The surface this binder covers is a mostly helical face of an acylphosphatase from Opitutae, where aromatic and aliphatic side chains lie among charged ones. The 75-residue minibinder meets it with its first and third helices. Every structure and binding effect here is a computed estimate, not a measurement.

Target sequence: MRDWIRKLYLCSHPISLRGQIFFEKTYFFLQGLKVMKVRTQTTYYGRVQGVGFRWQVCRAVEPFEVTGFVRNKSDGSVETLLEGEPQVIERALSTLEARLKDFWRSKTTNRREGAAHFCDFSIKH

Starting binder: SMKEMVVDFINEQAEDLVKEMDEESAKEMRRRAKEYMDKVRKLDSSSEIREQAEKALQTLSSIYMSFLEKKRRQQ

Structure prediction before any mutation:
């Protein structure tokens, strides 16, 4: 990736302003994609506290390459945050939601993108 | 989304570069850009999208550099 961009950027001196802008924008765009992660916050409502829900979330997401946390909230809900590749997160959520369908009744979801914030997946207190 | 960002970026760069290119080079640039944009739209994996983004921009660069080399030789 970076070798061909860097070589062209260094060798394209002084081809044109448009060319220089293209190579610079391309370099930074590709670097940004390389570090980009998705974080999906999902809050589950229902019979989700005091019933082993958090541990079952951990078990359900364990086969997937995701990081983040699961925790109880003071309103009786359970919050999950999954960080990783978008399609991996979607598969992990589909799996846990199907496995735990008898516990949760509704959910809310919020999604953000950015650099990685988590190195593992854990129960947070 | 990453997919939308990549598709938009490929299109933006291709349309910017063609502004200084001859008709033949511009046609090839737009054709290859569209080809990669269509490929990216079908992808679900971020790693595949990143890989195709790099290949797309490398291809646009190659077309642009070939045009510049041709133009320089005509001077």
């Amino acid at each position: 990736m970076r070798d061909w961009i860097r070589k062209l950027y260094l060798c394209s001196h002084p081809i044109s302003l448009r060319g220089q802008i293209f190579f610079e924008k391309t370099y930074f765009f590709l670097q940004g994609l390389k570090v980009m992660k998705v974080r999906t916050q999902t809050t589950y409502y229902g019979r989700v506290q005091g019933v082993g829900f958090r541990w079952q979330v951990c078990r359900a997401v364990e086969p997937f390459e995701v990081t983040g946390f699961v925790r109880n909230k003071s309103d009786g809900s359970v919050e999950t945050l999954l960080e990783g590749e978008p399609q991996v997160i979607e598969r992990a959520l589909s799996t846990l939601e199907a496995r735990l369908k008898d516990f949760w009744r509704s959910k809310t979801t919020n999604r953000r993108e950015g650099a990685a914030h988590f190195c593992d997946f854990s129960i947070k207190h | 989304s990453m997919k939308e960002m990549v598709v938009d970026f490929i299109n933006e760069q291709a349309e910017d570069l063609v502004k200084e290119m001859d008709e033949e080079s511009a046609k090839e640039m737009r054709r290859r850009a569209k080809e990669y944009m269509d490929k990216v739209r079908k992808l679900d994996s971020s790693s595949e999208i990143r890989e195709q983004a790099e290949k797309a921009l490398q291809t646009l660069s190659s077309i642009y550099m070939s045009f510049l080399e041709k133009k320089r030789r005509q001077q």

Each candidate is made from the running best, initially the starting binder, and compared with it. Substitutions are always in the binder.

## Candidate 1

Problem: How does E20->N + R50->D + Y64->E affect predicted recognition of the target?

Solution: Predicted recognition suffers, and the starting binder stays. Binder E20 and R50 originally form salt bridges with target R18 and E85 respectively, while Y64 hydrogen-bonds to target S16 and G19. The candidate has no reliable pose, so its contacts are unknown. An aspartate near target E85 may be repelled, but no substitution is isolated.

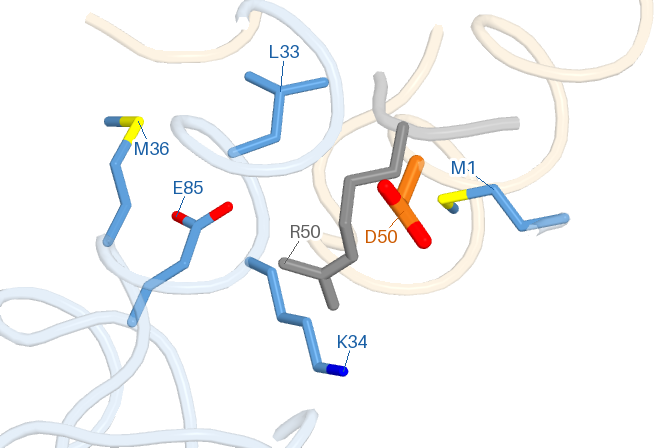
R50->D near target L33, K34 and E85, with the old side chain gray, the new one orange and target residues blue. These views use one predicted model apiece and draw its polar contacts as dashes; the discussion ignores those that don't recur across predictions.

## Candidate 2

Problem: Should S47->V + R50->I + Y64->F go into the affinity-maturation round?

Solution: Yes; it seems to boost predicted binding and becomes the running best. In helix 3, V47 reaches target P86 and Q87, where serine made no steady contact. I50 gives up the salt bridge but lies against target L33, K34 and P86. F64 stays on target G19 without tyrosine's hydrogen bonds. Extra nonpolar contact plausibly outweighs the polar losses, though the credit belongs to the set.

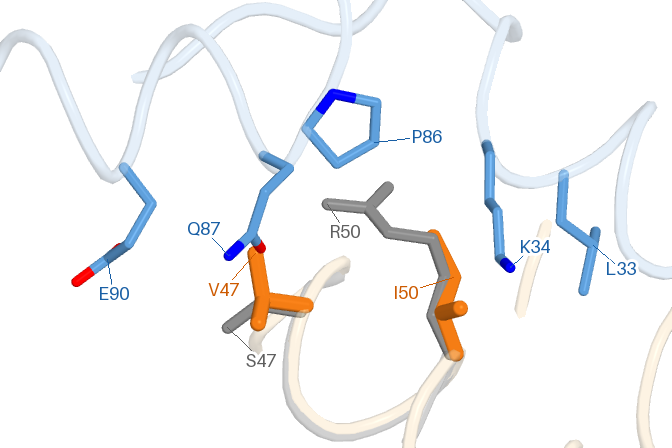
R50->I and S47->V near target L33, K34, P86 and Q87, with the old binder laid onto the new pose.

## Candidate 3

Problem: Predict the direction in which I50->R + Q58->E + S61->F shifts affinity.

Solution: Downward; modelled affinity drops, so candidate 2 stays. R50 keeps target L33 but loses K34 and P86, without recovering its salt bridge. E58 still touches target W4, whereas F61 leaves it for L8 and F22. Binder F64 also loses target G19, suggesting that the bulky ring at 61 may unsettle the helix's fit.

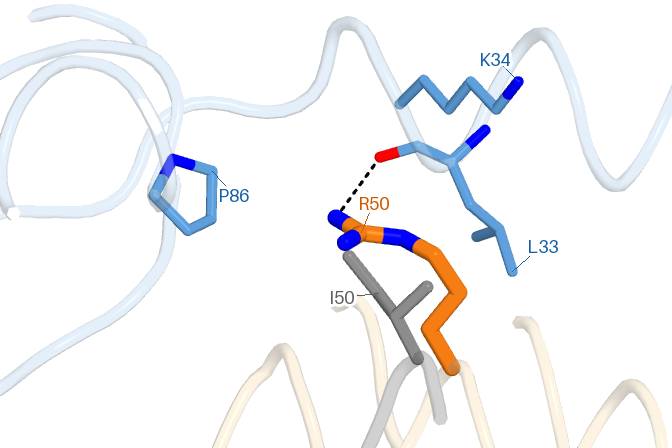
I50->R beside target L33, K34 and P86.

## Candidate 4

Problem: Is F9->Y + E20->A + L68->Y a neutral change for binding?

Solution: Yes, it is predicted to be about neutral, and is not kept. Y9 retains phenylalanine's contact with target T26 and F29 and adds hydrogen bonds to K25 and T26. Y68 trades target S12 and S16 for I15 and a hydrogen bond to the P14 backbone. A20 loses the salt bridge to target R18. Gains and losses may cancel.

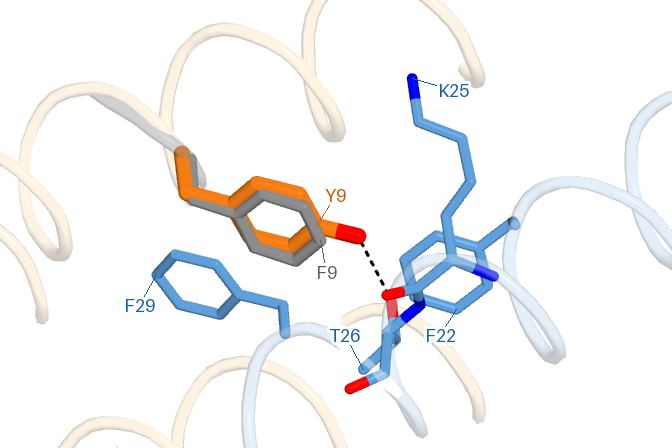
F9->Y beside target F22, K25, T26 and F29.

## Candidate 5

Problem: What does Q13->W + E20->Q + I49->L do to recognition?

Solution: Predicted recognition suffers, leaving candidate 2 in place. W13 hydrogen-bonds to target T26 but gives up glutamine's contact with F22. Q20 keeps only an uncharged link to target R18, and binder D16 moves its salt bridge from target R18 to K25. L49 loses a faint touch on target R111. Since candidate 4 tolerates alanine at 20, that lost charge is probably not the whole explanation.

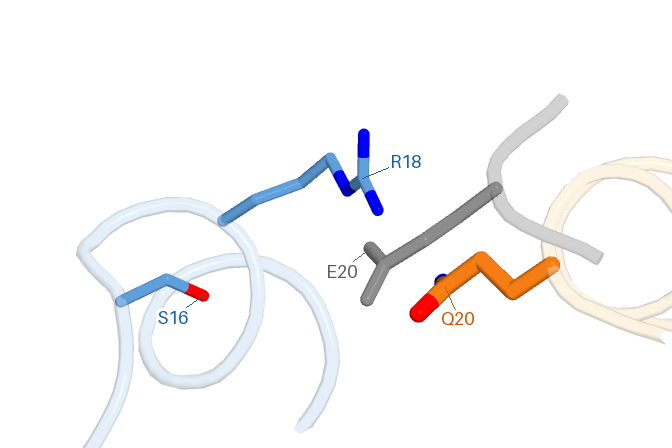
E20->Q beside target S16 and R18.

## Candidate 6

Problem: Should V18->A + V47->A + S61->G be carried forward?

Solution: No; it seems to undermine predicted binding. Binder position 18 has no steady target contact either way. A47 loses target P86, touching Q87 and E90, while G61 loses target W4. Binder E20 also lets go of target S16 and its R18 salt bridge. Smaller side chains may loosen the fit, but their shares cannot be separated here.

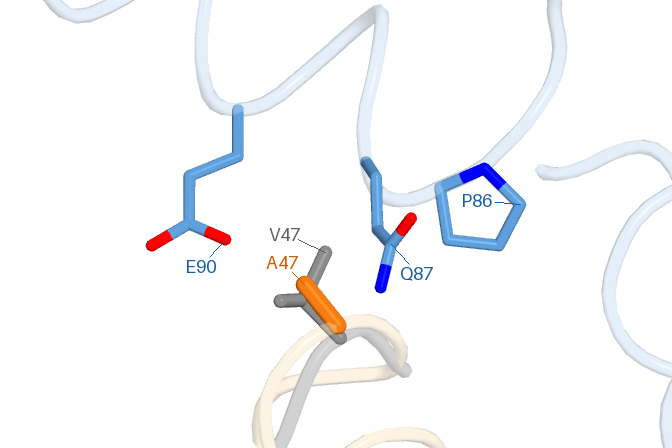
V47->A beside target P86, Q87 and E90.

## Candidate 7

Problem: Which way does Q58->D shift predicted affinity?

Solution: Neither way; predicted affinity is about unchanged, and Q58 stays. Aspartate keeps the contact with target W4 and adds salt bridges to target R2 and K7, while binder L57 loses target F22. Exposed salt bridges often gain little over contact with water, which may apply here.

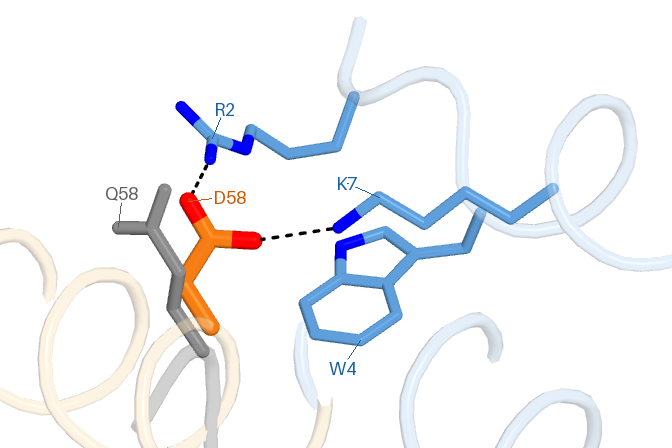
Q58->D beside target R2, W4 and K7.

## Candidate 8

Problem: Is M5->D neutral as far as binding goes?

Solution: No, it is predicted to be detrimental and is dropped. In helix 1, methionine rests against target F29 and M36, whereas aspartate only grazes F29. Farther away, binder E20 loses its salt bridge and S46 loses target P86. A short, charged side chain probably suits this greasy patch poorly, giving up water for little in return.

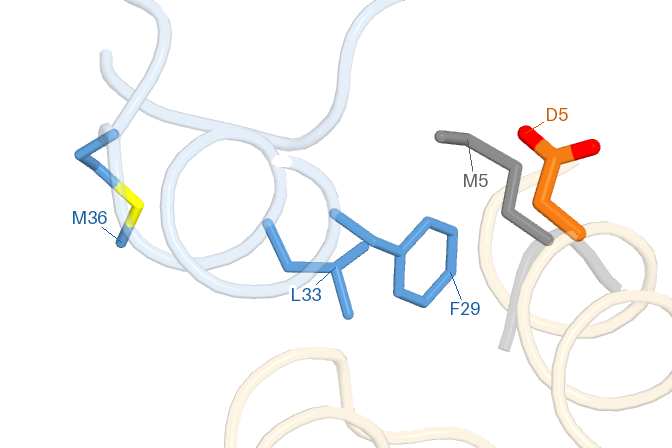
M5->D beside target F29, L33 and M36.

## Candidate 9

Problem: How does V47->G affect recognition of the target?

Solution: Predicted recognition suffers, so valine stays. Valine covers target P86 and Q87, but glycine only brushes P86 and E90. Binder M5 also loses target M36, although M2 gains L33. This lone substitution suggests that side-chain bulk at 47 matters; glycine may also make the helix less stable.

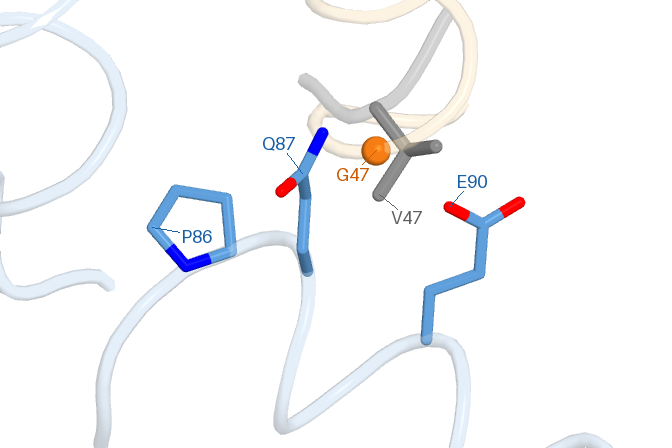
V47->G beside target P86, Q87 and E90.

## Candidate 10

Problem: Should F9->Y + E54->H + F64->H go into the next round?

Solution: Optional; predicted binding seems unaffected, and candidate 2 stays. Y9 again hydrogen-bonds to target K25 and T26. H54 keeps target L30 but loses W4, and H64 only skims target S16 and G19, where phenylalanine sits against G19. The new bonds may offset the thinner contacts, or none may matter much.

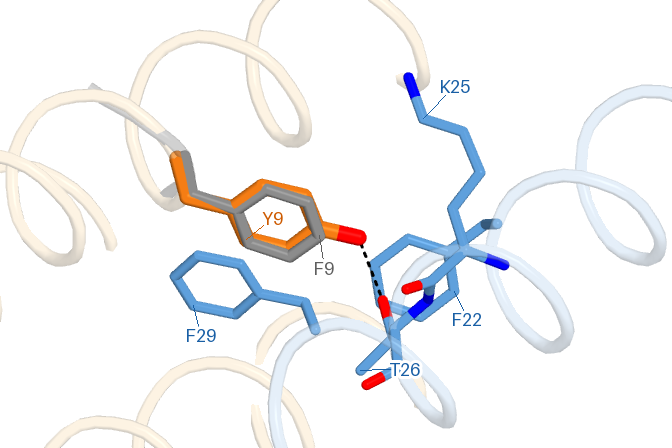
F9->Y next to target F22, K25, T26 and F29.

## Candidate 11

Problem: Predict the direction in which S46->P shifts affinity.

Solution: Upward; modelled affinity rises, making this the running best. Serine touches target P86, and proline keeps that contact while reaching R111 on a target strand. Position 46 lies near the start of helix 3, where proline is readily accommodated. Its ring plausibly adds nonpolar surface and steadies the backbone.

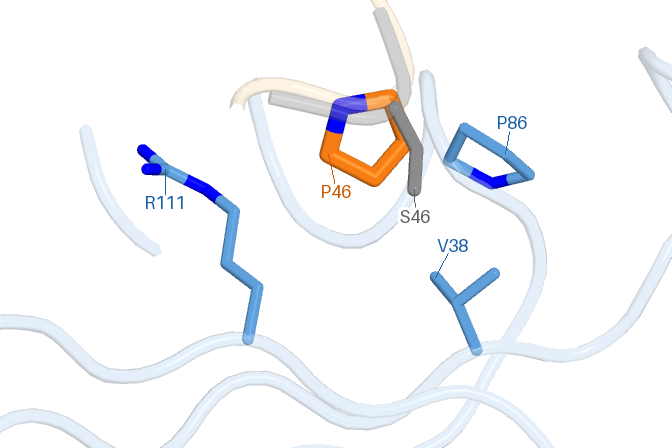
S46->P beside target V38, P86 and R111.

## Candidate 12

Problem: Is M2->L + F9->D + S61->N a neutral change?

Solution: No, it is predicted to be strongly detrimental, and candidate 11 stays. In the running best, binder M2 touches target M36, F9 lies across target K25, T26 and F29, and S61 meets target W4 and F22. The candidate cannot be placed reliably. Replacing the ring at 9 with a small charge is a likely cause, though it is not isolated.

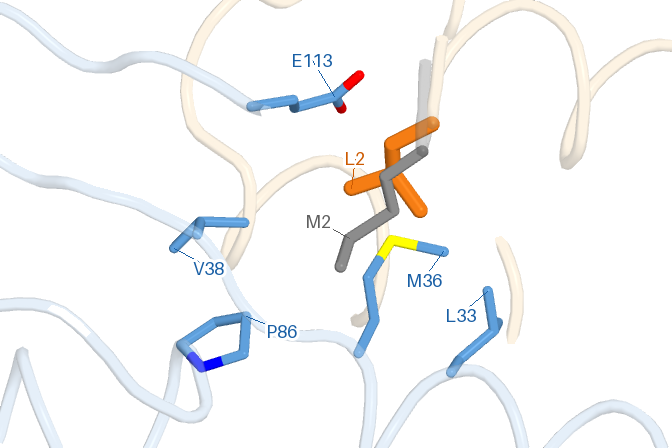
M2->L near target L33, M36, V38 and E113.

## Candidate 13

Problem: What effect does S61->G have on recognition?

Solution: Predicted recognition looks essentially the same, so serine stays. Glycine loses target W4 and only grazes F22 and F23, while binder P46 gains target V38. Serine's contacts seem dispensable, which points toward the other substitutions in candidate 6, although that candidate lacks P46.

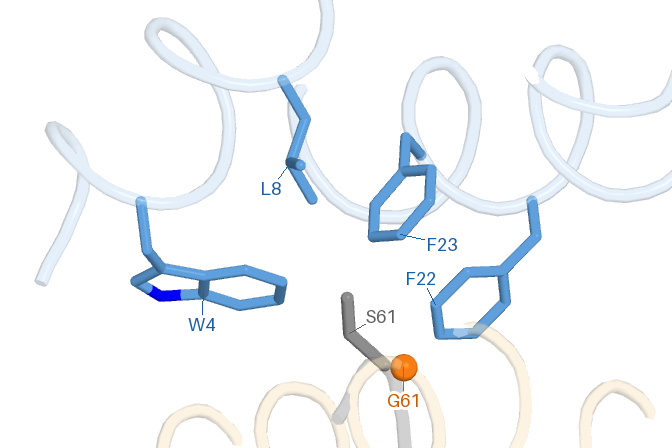
S61->G beside target W4, L8, F22 and F23.

## Candidate 14

Problem: Should K19->N + Q58->S + L68->Y be carried forward?

Solution: Optional; predicted binding seems unaffected, and the set is not adopted. N19 has less contact than lysine with target R18, and S58 still touches target W4. Y68 moves from target S12 and S16 to P14 and I15, while binder M65 exchanges target L8 and C11 for I15. This end of the interface appears to accept alternative arrangements.

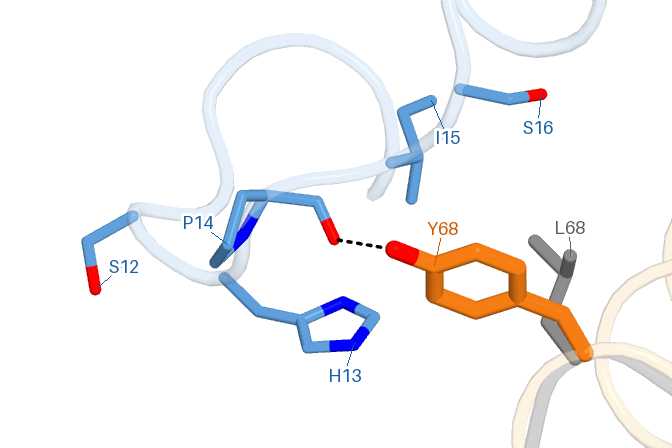
L68->Y beside target S12, P14, I15 and S16.

## Candidate 15

Problem: Which way does V6->A + A53->L + E54->R shift affinity?

Solution: Downward; modelled affinity drops, and candidate 11 stays. A6 loses valine's contact with target L33 and barely reaches F29, although the larger L53 now meets target F29 and L30. R54 loses glutamate's hydrogen bond to target W4 and its contact with L30, and brings a positive charge close to target R2. Repulsion and the smaller side chain at 6 could both contribute.

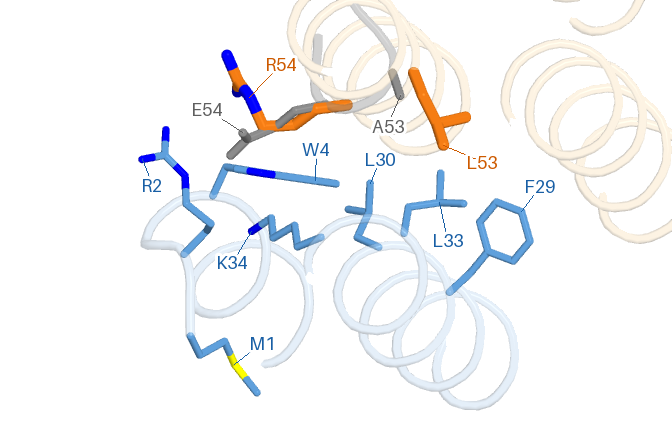
E54->R and A53->L near target R2, W4, F29 and L30.

## Candidate 16

Problem: Is Q58->K neutral as far as binding goes?

Solution: Yes, it is predicted to be about neutral, and is not kept. Lysine touches target W4 just as glutamine does, while binder S45 and P46 gain target R111 and V38 respectively. With aspartate also tolerated, charge at 58 seems to matter little.

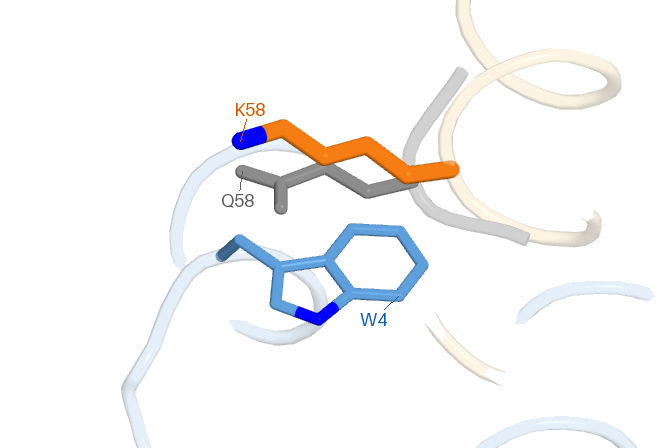
Q58->K beside target W4.

## Candidate 17

Problem: How does M2->Q + V47->A + L57->A affect recognition?

Solution: Predicted recognition suffers greatly, and the set is dropped. Q2 keeps a backbone hydrogen bond to target E113 but loses M36. A47 keeps target E90 but loses P86. A57 touches target W4 in place of leucine's T26 and L30. Stripping nonpolar contact from several sites together probably explains the large loss.

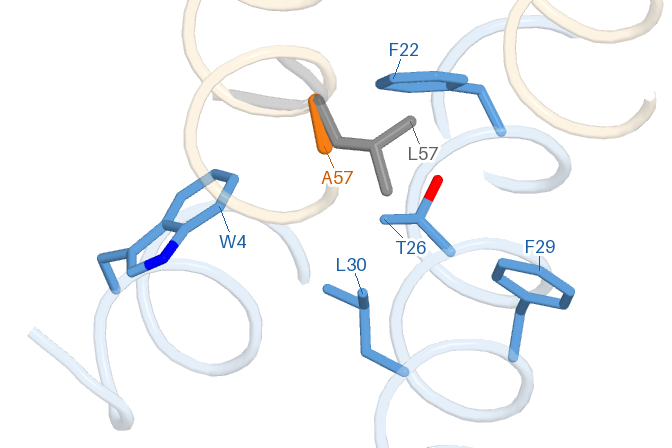
L57->A near target W4, T26, F29 and L30.

## What this target wants

The overall best is candidate 11, which carries S46->P + S47->V + R50->I + Y64->F and is predicted to bind far better than the starting binder.

Final binder: SMKEMVVDFINEQAEDLVKEMDEESAKEMRRRAKEYMDKVRKLDSPVEIIEQAEKALQTLSSIFMSFLEKKRRQQ

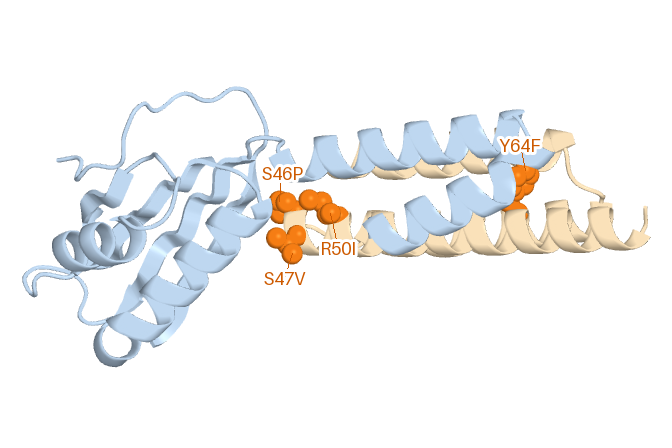
The whole final complex, with the target pale blue, the binder pale orange and side chains that differ from the start as orange spheres.

The predictions favor nonpolar cover of two neighboring regions. Around target P86, they favor binder proline at 46, valine at 47 and isoleucine at 50. Across target T26, F29, L30, L33 and M36, they favor keeping binder M2, M5, V6, L57 and an aromatic ring at 9. The evidence is most direct for positions 5, 46 and 47, each changed alone; the rest is inferred from combinations.

Elsewhere the predictions are more permissive. Binder position 58 accepts either charge, 61 accepts serine or glycine, and 64 and 68 tolerate alternatives within combinations. Binder D16 and E20 pair with target R18, but added salt bridges and hydrogen bonds bring no clear predicted gain in these candidates.

The predictions argue against aspartate at binder position 5 and against shrinking 47. More tentatively, they disfavor a charge at 9 or 50, a bulky ring at 61, arginine at 54 near target R2, and trimming several nonpolar side chains at once.